Fibrillarin, here the rRNA 2'-O-methyltransferase of the archaeon Thermogymnomonas acidicola, presents a binder with a site of two characters. Arginines crowd an exposed strand region, while a tryptophan and several aliphatic side chains form greasy ground beside it. A binder has to answer the positive charge and also cover the hydrophobic surface, without stranding its own charged or polar groups. No protein described here has been made or assayed: the structures are models, and every statement about binding is a prediction.

Target sequence: MPVYGETFRRSGSRLMREWVARRSKLATAILKGFRGLPAGLGEMLYLGASTGTTVSHLSDIYPRSRIFAVEVALEPFSRLLRLAERRSNIYPVLDDASFPERYSFFLEAPDLIYQDISQRNQVQIFMWNADHFDSVREAIFILKATSINSREKPQRVLERAITEFEGSGWKVLNVIDLSPNARNNYLMHLRR
Starting binder sequence: KRLLFYLINDDDFDAADFILYQYLLDEIFAEYDDDDDDDDEEFDKIVEEADKKFKKIKKKRKKK

A model of the two together, with the target as the first chain:
């Protein structure tokens, strides 16, 4: 059953699910060469899940992992909740990612933070979560440069974000420009 | 240029398998002229070729 109108395609005995790049920044990055998804993990903390489009694909890829999908907005959360009712490895959390202490007791020891949040202080929100969950050694961070500063060139915003991450003990392993599907957005692969 | 698809009707298909499968698809797509990626016949050939390579690699890994 489609989640957001994506195509299912049969080829012989195989059933293949489309991952639509225009609907998922992670899909865009994978088509642009991103191969940093870990081969296995126990728990994922997904910040900014919205309606669960990308989460639904991660749920397929990590069938034995727990995905804690945090979303603050009630409208998209209602769709995320319906998705989670059909997918037992998705744990929807209606809360503000700025306050990890409010949802941390749901998790045991997350391995990865995936973040896609539009707020101006998105780097600081990441740092608060990373500080709270010291088990996290890898992250996939969607930098939304215009949301941080619309008056600067996106490249300058990116350079400052790299400096902030590396100054805080995070290594920037890869940066993928998500244009044209997501202009002024970058996928950043982080490790500590 | 290629579309992103992955196998969903195999309970043993995990993240490592996904990653390997995408590498194989990249390799195969690079050999084709992708002006008409939406051609069902070409898609079936690409998936069949990727599947053969994938199964061969998985067999080798299980024998070890």
């Amino acid at each position: 059953m489609p989640v957001y109108g994506e195509t299912f395609r049969r080829s012989g005995s195989r059933l293949m699910r489309e991952w639509v790049a225009r609907r998922s920044k992670l899909a865009t990055a994978i088509l642009k060469g991103f191969r940093g998804l870990p081969a296995g993990l126990g728990e994922m903390l997904y910040l900014g899940a919205s309606t669960g489009t990308t989460v639904s694909h991660l749920s397929d890829i990590y069938p034995r992992s727990r995905i804690f999908a945090v979303e603050v907005a009630l409208e998209p959360f209602s769709r995320l909740l319906r998705l989670a009712e059909r997918r037992s490895n998705i744990y929807p959390v209606l809360d503000d990612a700025s306050f990890p202490e409010r949802y941390s007791f749901f998790l045991e020891a997350p391995d990865l933070i995936y973040q896609d949040i539009s707020q101006r202080n998105q780097v600081q929100i990441f740092m608060w979560n990373a500080d709270h969950f010291d088990s996290v050694r890898e992250a996939i961070f969607i930098l939304k440069a215009t949301s941080i500063n619309s008056r600067e060139k996106p490249q300058r915003v990116l350079e400052r974000a790299i400096t902030e991450f590396e100054g805080s003990g995070w290594k920037v392993l890869n940066v993928i420009d998500l244009s044209p599907n997501a202009r002024n957005n970058y996928l950043m692969h982080l490790r500590r | 240029k290629r579309l992103l698809f992955y196998l969903i009707n195999d309970d043993d298909f995990d993240a490592a398998d996904f990653i390997l499968y995408q590498y194989l698809l990249d390799e195969i797509f690079a050999e084709y002229d992708d002006d008409d990626d939406d051609d069902d016949e070409e898609f079936d050939k690409i998936v069949e070729e990727a599947d053969k390579k994938f199964k061969k690699i998985k067999k080798k890994r299980k024998k070890k």

The starting design is a 64-residue minibinder with a short strand followed by two helices. In its modelled complex, binder Tyr6 sits on the strand, pairs backbone to backbone with target Arg17, and touches Trp19, His57 and Asp60. Binder Leu4, just before the strand, covers target Trp19, Ala27, Ile30 and Leu31. Phe18, on the first helix, lies against Trp19, Ile30 and Ile61. Acidic residues face the arginines: Asp26 pairs with Arg35, Asp40 with Arg9 and Asp51 with Arg14. Each variant below is compared with the working design, the best-ranked binder up to that point.

The first variant carries Leu7→Pro, on the binder's strand. It is predicted to bind much more tightly than the starting design. Both side chains rest against target Arg14 and Met16, so the local contacts do not explain the size of the gain. Elsewhere, binder Phe18 reaches Leu37, and Lys55 no longer sits close to the like-charged Arg14, a change that may help. Pro7 is carried forward into the working design.

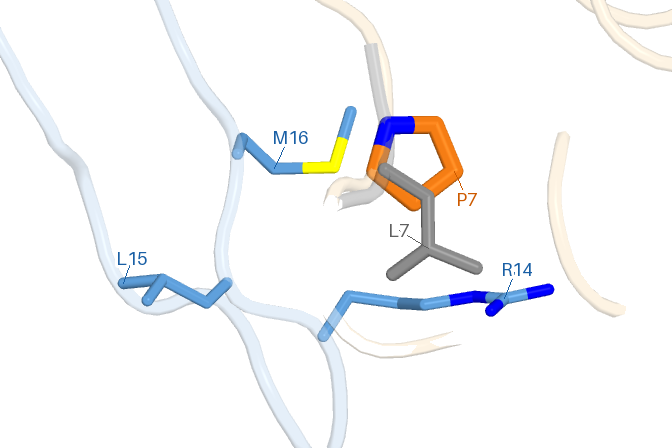
Leu7→Pro beside target Arg14, Leu15 and Met16; the old side chain is gray, the new one orange and the target's residues blue. Dashes in these pictures mark polar contacts in a single prediction; a bond that most other predictions lack is treated as absent in the text.

The next variant combines Leu3→Val, in the loop before the strand, with Phe18→Tyr on the first helix. It is predicted to bind much more weakly. Val3 keeps a slight touch on Glu18 but loses the one on Leu31. Tyr18 gives up Trp19, Ile30 and Leu37, keeping Ile61 and adding Pro63. The added hydroxyl probably suits this greasy pocket poorly, although the pair does not separate the two effects. A new hydrogen bond from binder Tyr21 to Arg14 does not make up the difference. The working design is unchanged.

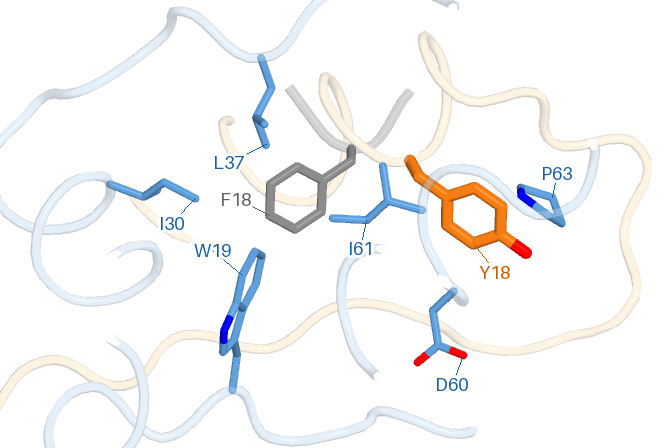
Phe18→Tyr, with target Trp19, Ile30, Leu37, Asp60, Ile61 and Pro63.

Asn9→Gln, in the loop after the strand, is paired with Tyr21→Pro on the first helix. The double variant is predicted to bind much more weakly. Asn9 had only grazed Leu15 and Tyr21 had rested on Met16; neither replacement holds a steady target contact. The whole binder also shifts, with Arg2 leaving Leu31 and Ala15 leaving Tyr62, while Phe5 gains Thr7 and Phe29 gains Trp19. With the pose itself altered, the loss cannot be assigned to either position, and neither substitution is kept.

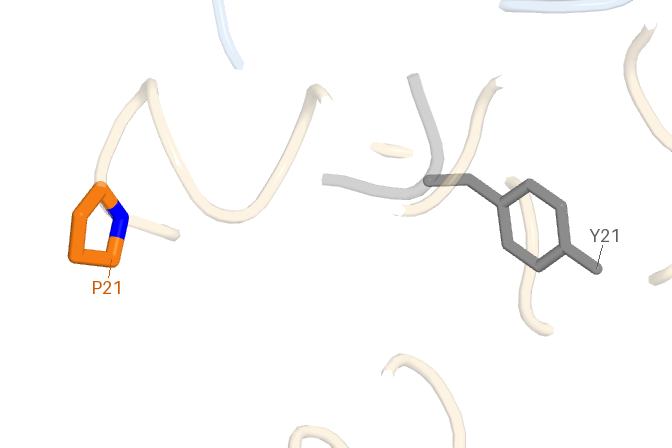
Tyr21→Pro, with the old binder laid onto the new pose; no target residue is close enough to be drawn.

Leu3→Lys and Asn9→Asp come together in the following variant, which is predicted to bind more tightly. Lys3 touches Glu18 and Leu31 as lightly as leucine did. Asp9 does more than asparagine: it lies against Arg14 and Leu15, and its side chain hydrogen-bonds to the backbone of Leu15. A negative charge beside Arg14 is a plausible source of the gain, but the substitutions are not tested apart. Binder Asp40 also settles against Arg9, while Phe18 loses Leu37. Both substitutions join the working design, alongside Pro7.

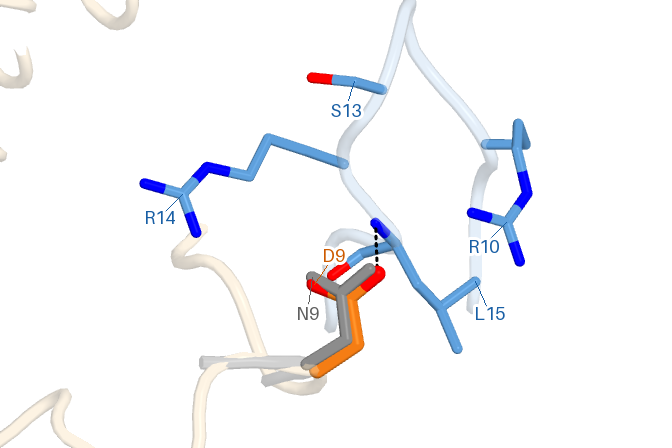
Asn9→Asp, with target Arg10, Ser13, Arg14 and Leu15.

Phe5→Ser, on the strand, is tested alone and is predicted to bind about as tightly as the working design. Phenylalanine had covered Met16, Arg17 and Glu18. Serine drops all three contacts, but its side chain hydrogen-bonds to the backbone of Arg17, which may offset the lost surface. Arg2 also leaves Leu31, Tyr6 leaves Ile61, and Glu48 gains Gly12. The working design keeps Phe5.

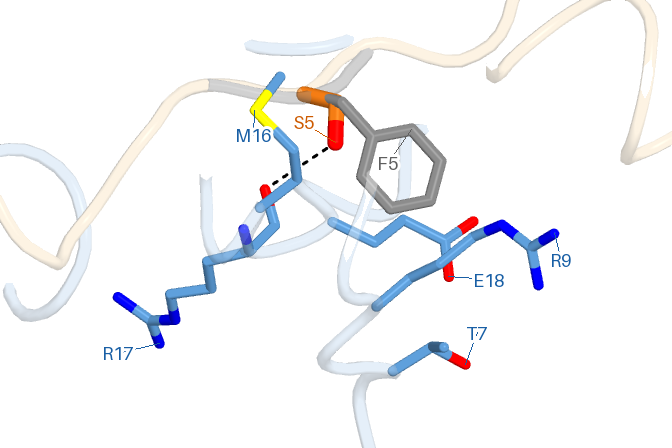
Phe5→Ser, with target Thr7, Arg9, Met16, Arg17 and Glu18.

Phe5→Ser returns with Gln22→Leu, on the first helix. This variant, too, is predicted to bind about as tightly as the working design. Ser5 again bonds to the backbone of Arg17. Gln22 had only brushed Arg35, whereas Leu22 settles on Trp19, a natural partner for an aliphatic side chain. Around them, Arg2 exchanges its packing on Leu31 for a hydrogen bond to that residue's backbone, and Phe13 reaches Arg14. These added contacts bring no predicted benefit, and the working design stands.

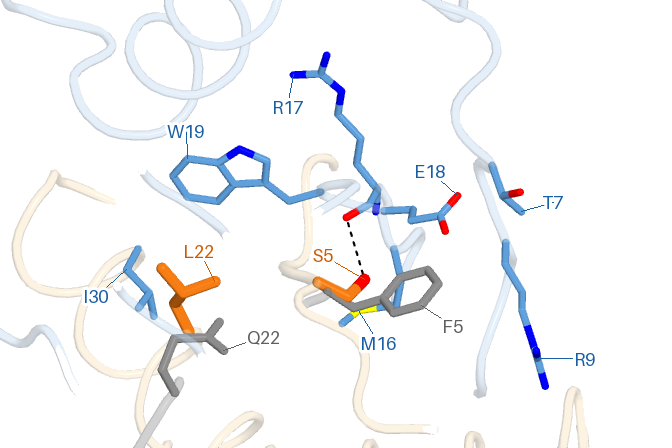
Phe5→Ser and Gln22→Leu, with target Thr7, Arg9, Met16, Arg17, Glu18, Trp19 and Ile30.

Another variant joins Arg2→Lys, near the start of the chain, to Phe18→Asn. It is predicted to bind more weakly. Lys2 still covers Leu31 and no longer crowds the like-charged Arg35. Asn18 forms side-chain hydrogen bonds to the backbone of Asp60 and Ile61, yet loses Trp19 and Ile30. Trading an aromatic ring for a small polar group probably costs hydrophobic cover here. Nearby, Ala15 loses both Ala39 and its backbone bond to Ile61. Neither substitution is adopted.

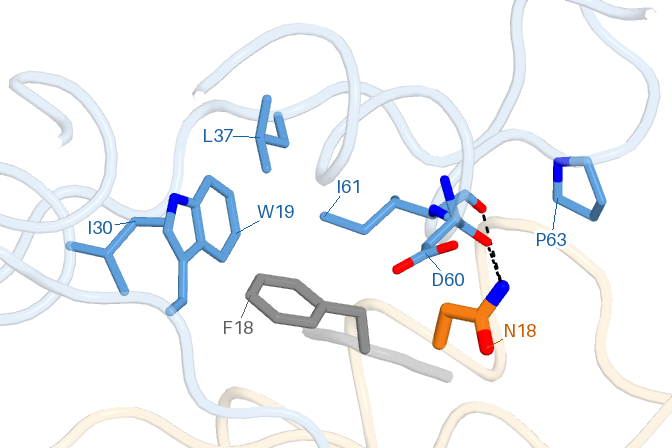
Phe18→Asn, with target Trp19, Ile30, Leu37, Asp60, Ile61 and Pro63.

Phe18→Asn is then combined with Asp26→Ala, further along the same helix. The prediction is again weaker binding than the working design. Asn18 makes the same backbone hydrogen bonds and leaves the same two hydrophobic residues, Trp19 and Ile30. Asp26 had formed a salt bridge with Arg35; Ala26 merely skims Ile30, Leu31 and Arg35. Losing that charge pair may add to the cost, but the double change does not show how much. Phe18 and Asp26 both stay.

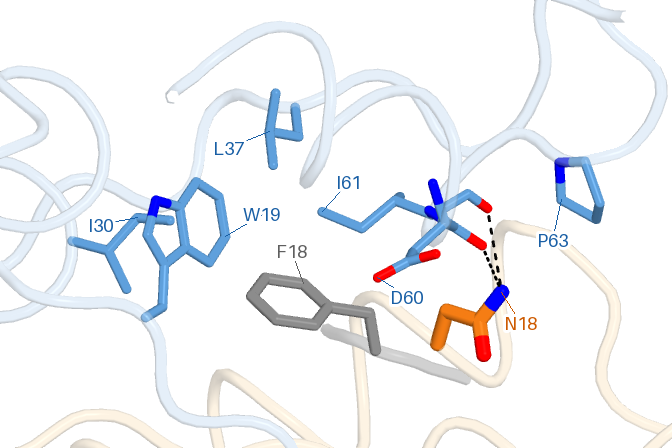
Phe18→Asn, with target Trp19, Ile30, Leu37, Asp60, Ile61 and Pro63.

Phe5→Ser next appears with Phe13→Met, in the loop leading into the first helix. Together they are predicted to bind more weakly. Ser5 makes its usual hydrogen bond to the backbone of Arg17, and Ser5 alone is predicted to hold level, so suspicion falls on Met13. Its contacts give little reason: phenylalanine touched Asp60 and Pro63 lightly, and methionine touches Arg14 and Pro63 just as lightly. The working design does not change.

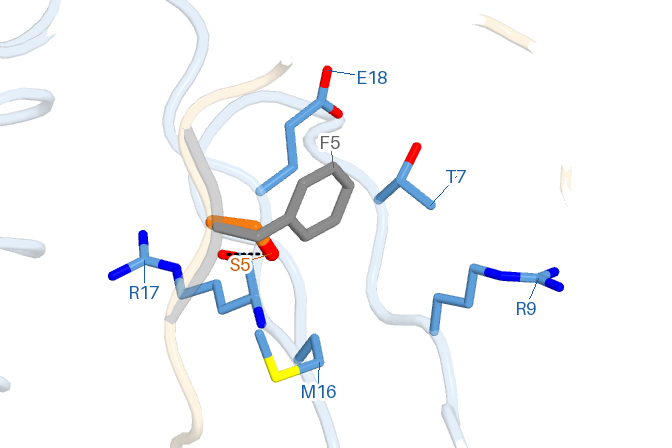
Phe5→Ser, with target Thr7, Arg9, Met16, Arg17 and Glu18.

Arg2→Lys and Phe13→Met make up the next pair, and this variant is predicted to bind much more weakly. Lys2 keeps Leu31 and relieves the crowding near Arg35, while Met13 has only a glancing contact with Arg14. Elsewhere, Tyr6 loses Ile61 and Phe18 loses Ile30. Less hydrophobic cover may contribute, but these modest changes do not account for so large a drop. Arg2 and Phe13 are retained.

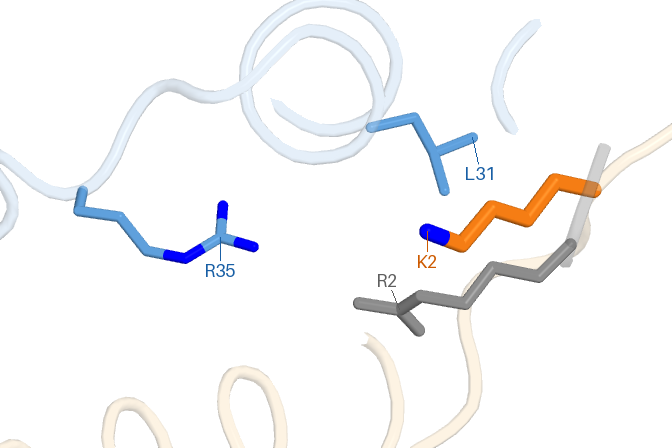
Arg2→Lys, with target Leu31 and Arg35.

A further variant changes Pro7→Gln on the strand and Tyr21→His on the first helix. It is predicted to bind more weakly. Gln7 still lies against Arg14 and Met16, as proline does. His21 loses the light touch that tyrosine had on those same two residues. Away from both sites, binder Asp10 loses its salt bridge with Arg14, a likely cost given the opposite charges, and Tyr6 leaves Ile61. The working design keeps Pro7 and Tyr21.

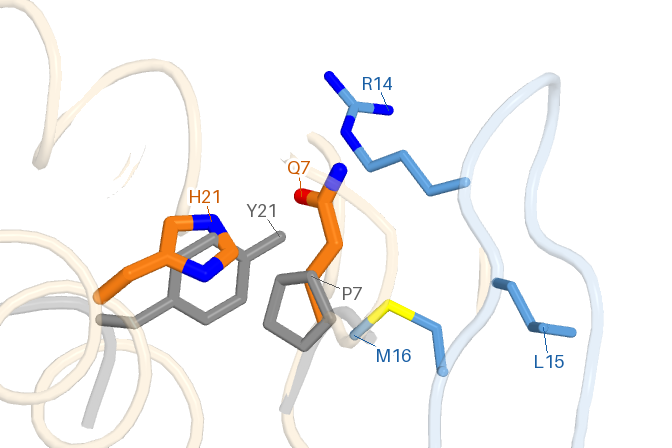
Pro7→Gln and Tyr21→His, with target Arg14, Leu15 and Met16.

Lys3→Arg is joined by Phe54→Val, on the second helix, in a variant predicted to bind much more weakly. Arg3 gains a salt bridge with Glu18 but also comes close to Arg9, which carries the same charge. Phe54 had grazed Arg14; the smaller Val54 has no steady contact with the target. Neither local change looks large enough to explain the result, and the pair leaves the cause open. Both substitutions are set aside.

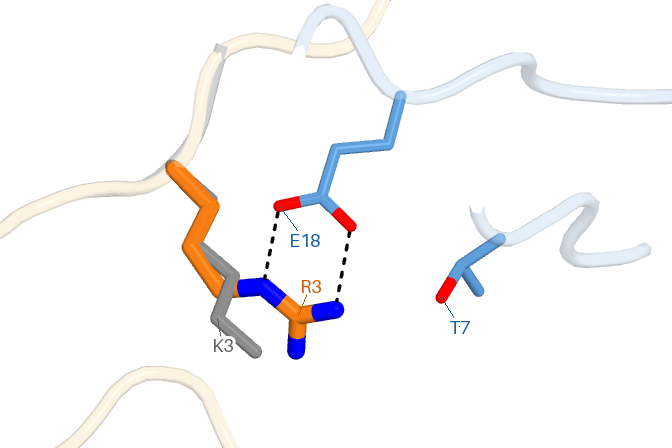
Lys3→Arg, with target Thr7 and Glu18.

Leu4→Ala, in the loop before the strand, is made by itself and is predicted to bind more weakly. The backbone hydrogen bond to Trp19 survives, as do contacts with Trp19 and Leu31, but Ala27 and Ile30 are no longer covered. Alanine is probably too small to fill the space leucine occupies. Phe18 gains Leu37 and Gln22 gains Ile30, without restoring the predicted binding. Leu4 remains in the working design.

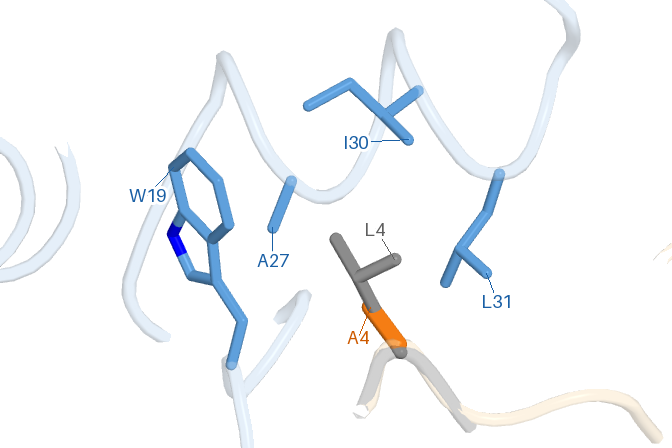
Leu4→Ala, with target Trp19, Ala27, Ile30 and Leu31.

Lys3→Arg is tried again, now with Ala15→Ser at the start of the first helix. The variant is predicted to bind about as tightly as the working design. Arg3 again pairs with Glu18, this time without crowding Arg9. Ser15 loses Ala39 but keeps Tyr62 and the backbone bond to Ile61, and its side chain adds a hydrogen bond to the backbone of Pro38. That bond may balance the lost contact. The level result also makes Val54 the likelier source of the earlier loss with Arg3, though not a proven one. Lys3 and Ala15 stay.

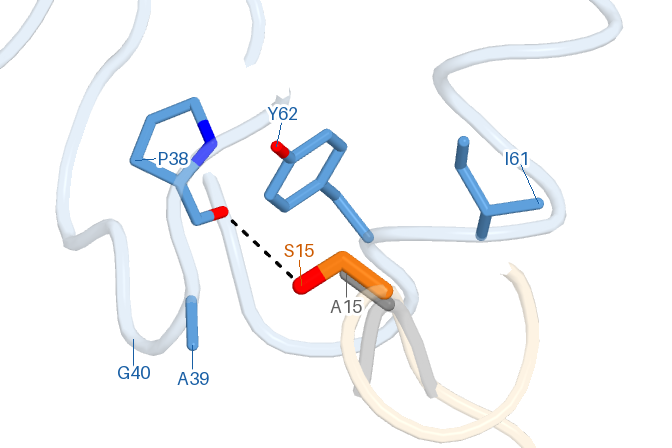
Ala15→Ser, with target Pro38, Ala39, Gly40, Ile61 and Tyr62.

Phe5→Tyr is a single substitution on the strand, and its predicted binding is about as tight as that of the working design. Tyr5 rests on Met16, Arg17 and Glu18, exactly the residues phenylalanine covers. The aromatic ring is preserved, and the extra hydroxyl finds no new partner, which fits the absence of any clear change. Phe5 is kept.

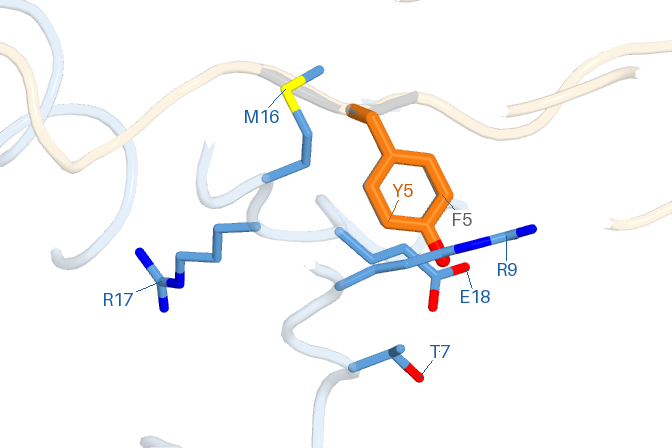
Phe5→Tyr, with target Thr7, Arg9, Met16, Arg17 and Glu18.

Pro7→Phe, also made alone, is predicted to bind much more weakly. Phe7 touches Arg14 and Met16, just as proline does. The differences lie on the second helix, where Asp44 loses its hydrogen bond to Ser11, Val47 leaves Ser11, and Asp51 no longer packs along Arg14. The bulkier ring may disturb this neighboring contact surface. Pro7 remains.

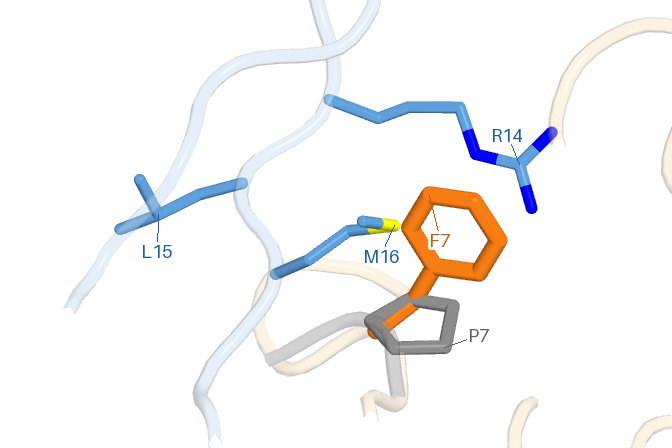
Pro7→Phe, with target Arg14, Leu15 and Met16.

Asp9→Ser, in the loop after the strand, is paired with Asp26→Gly on the first helix. The variant is predicted to bind much more weakly. Ser9 only skims Arg14 and Leu15 and loses the hydrogen bond to the backbone of Leu15. Gly26 has no steady contact where aspartate had paired with Arg35. Two negative charges disappear from an arginine-rich site, a probable cost, though the share due to each is unknown. Both aspartates stay.

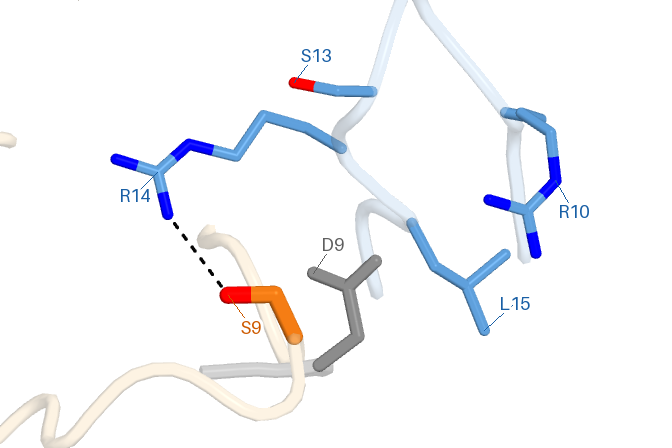
Asp9→Ser, with target Arg10, Ser13, Arg14 and Leu15.

Phe18→Lys is combined with Asp51→Glu, on the second helix. This variant is predicted to bind more weakly. Lys18 hydrogen-bonds through its side chain to the backbone of Asp60 and still touches Ile61, but it abandons Trp19 and Ile30. A charged chain is probably a poor replacement for an aromatic ring on that surface. Glu51 retains the salt bridge with Arg14 while losing the packing along it, so some of the loss could arise there. The working design is left as it was.

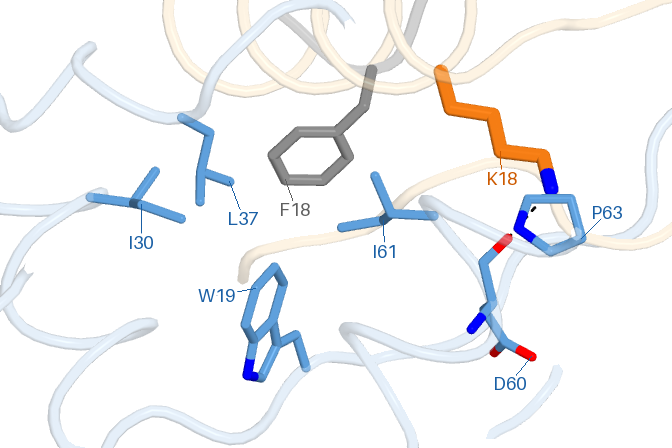
Phe18→Lys, with target Trp19, Ile30, Leu37, Asp60, Ile61 and Pro63.

The working design at this point is the overall best. It differs from the starting binder by Leu3→Lys, Leu7→Pro and Asn9→Asp, and is predicted to bind much more tightly than that starting point.

Final binder sequence: KRKLFYPIDDDDFDAADFILYQYLLDEIFAEYDDDDDDDDEEFDKIVEEADKKFKKIKKKRKKK

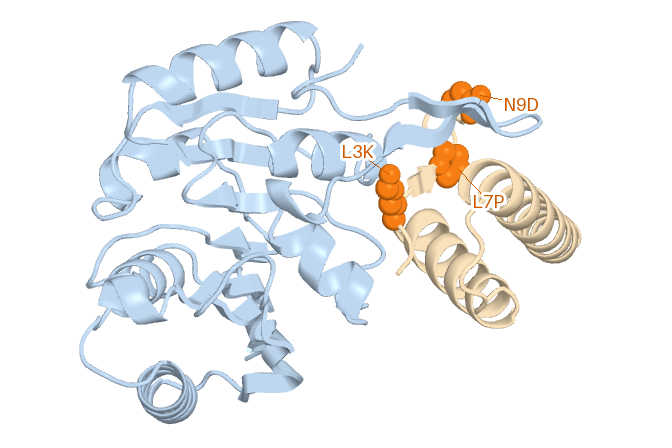
The whole final complex, with the target pale blue, the binder pale orange, and the side chains that differ from the starting design shown as orange spheres.

The predictions favor a binder that meets this target with hydrophobic side chains on one side and acids on the other. Position 4 needs an aliphatic chain large enough to cover Trp19, Ala27, Ile30 and Leu31; shortening it to alanine, alone, is predicted to weaken binding. Position 18 appears to want phenylalanine against Trp19, Ile30 and Ile61. Tyrosine, asparagine and lysine all accompany weaker predictions, even where they gain hydrogen bonds, but each was tested alongside another substitution.

Position 7 favors proline most clearly. Leucine and phenylalanine are both predicted to be much worse in single comparisons, and glutamine is worse in a pair. Since all four side chains touch Arg14 and Met16, the contact list alone does not reveal why. Position 5 is more forgiving: phenylalanine, tyrosine and serine give similar predictions, so an aromatic surface and a hydrogen bond to the target's backbone both appear acceptable.

Against the arginines, acids are the sensible choice. Aspartate at position 9 reaches Arg14 and the backbone of Leu15, and Asp26 pairs with Arg35; variants lacking either are predicted to be weaker, though always with a second change present. In the final model, Asp10 and Asp51 pair with Arg14, and Asp40 and Asp44 with Arg9. Lysine at position 3 lies near Glu18, and arginine there is tolerated in one pairing. Phe13 also seems worth keeping, since both methionine variants are predicted to be weaker, for reasons the contacts leave unclear.

What to avoid, on this evidence, is polar or charged replacement of Phe18, trimming of Leu4, bulk at position 7, and removal of acids facing the arginines. A new hydrogen bond or salt bridge is not sufficient reason to accept a substitution if hydrophobic cover is lost elsewhere.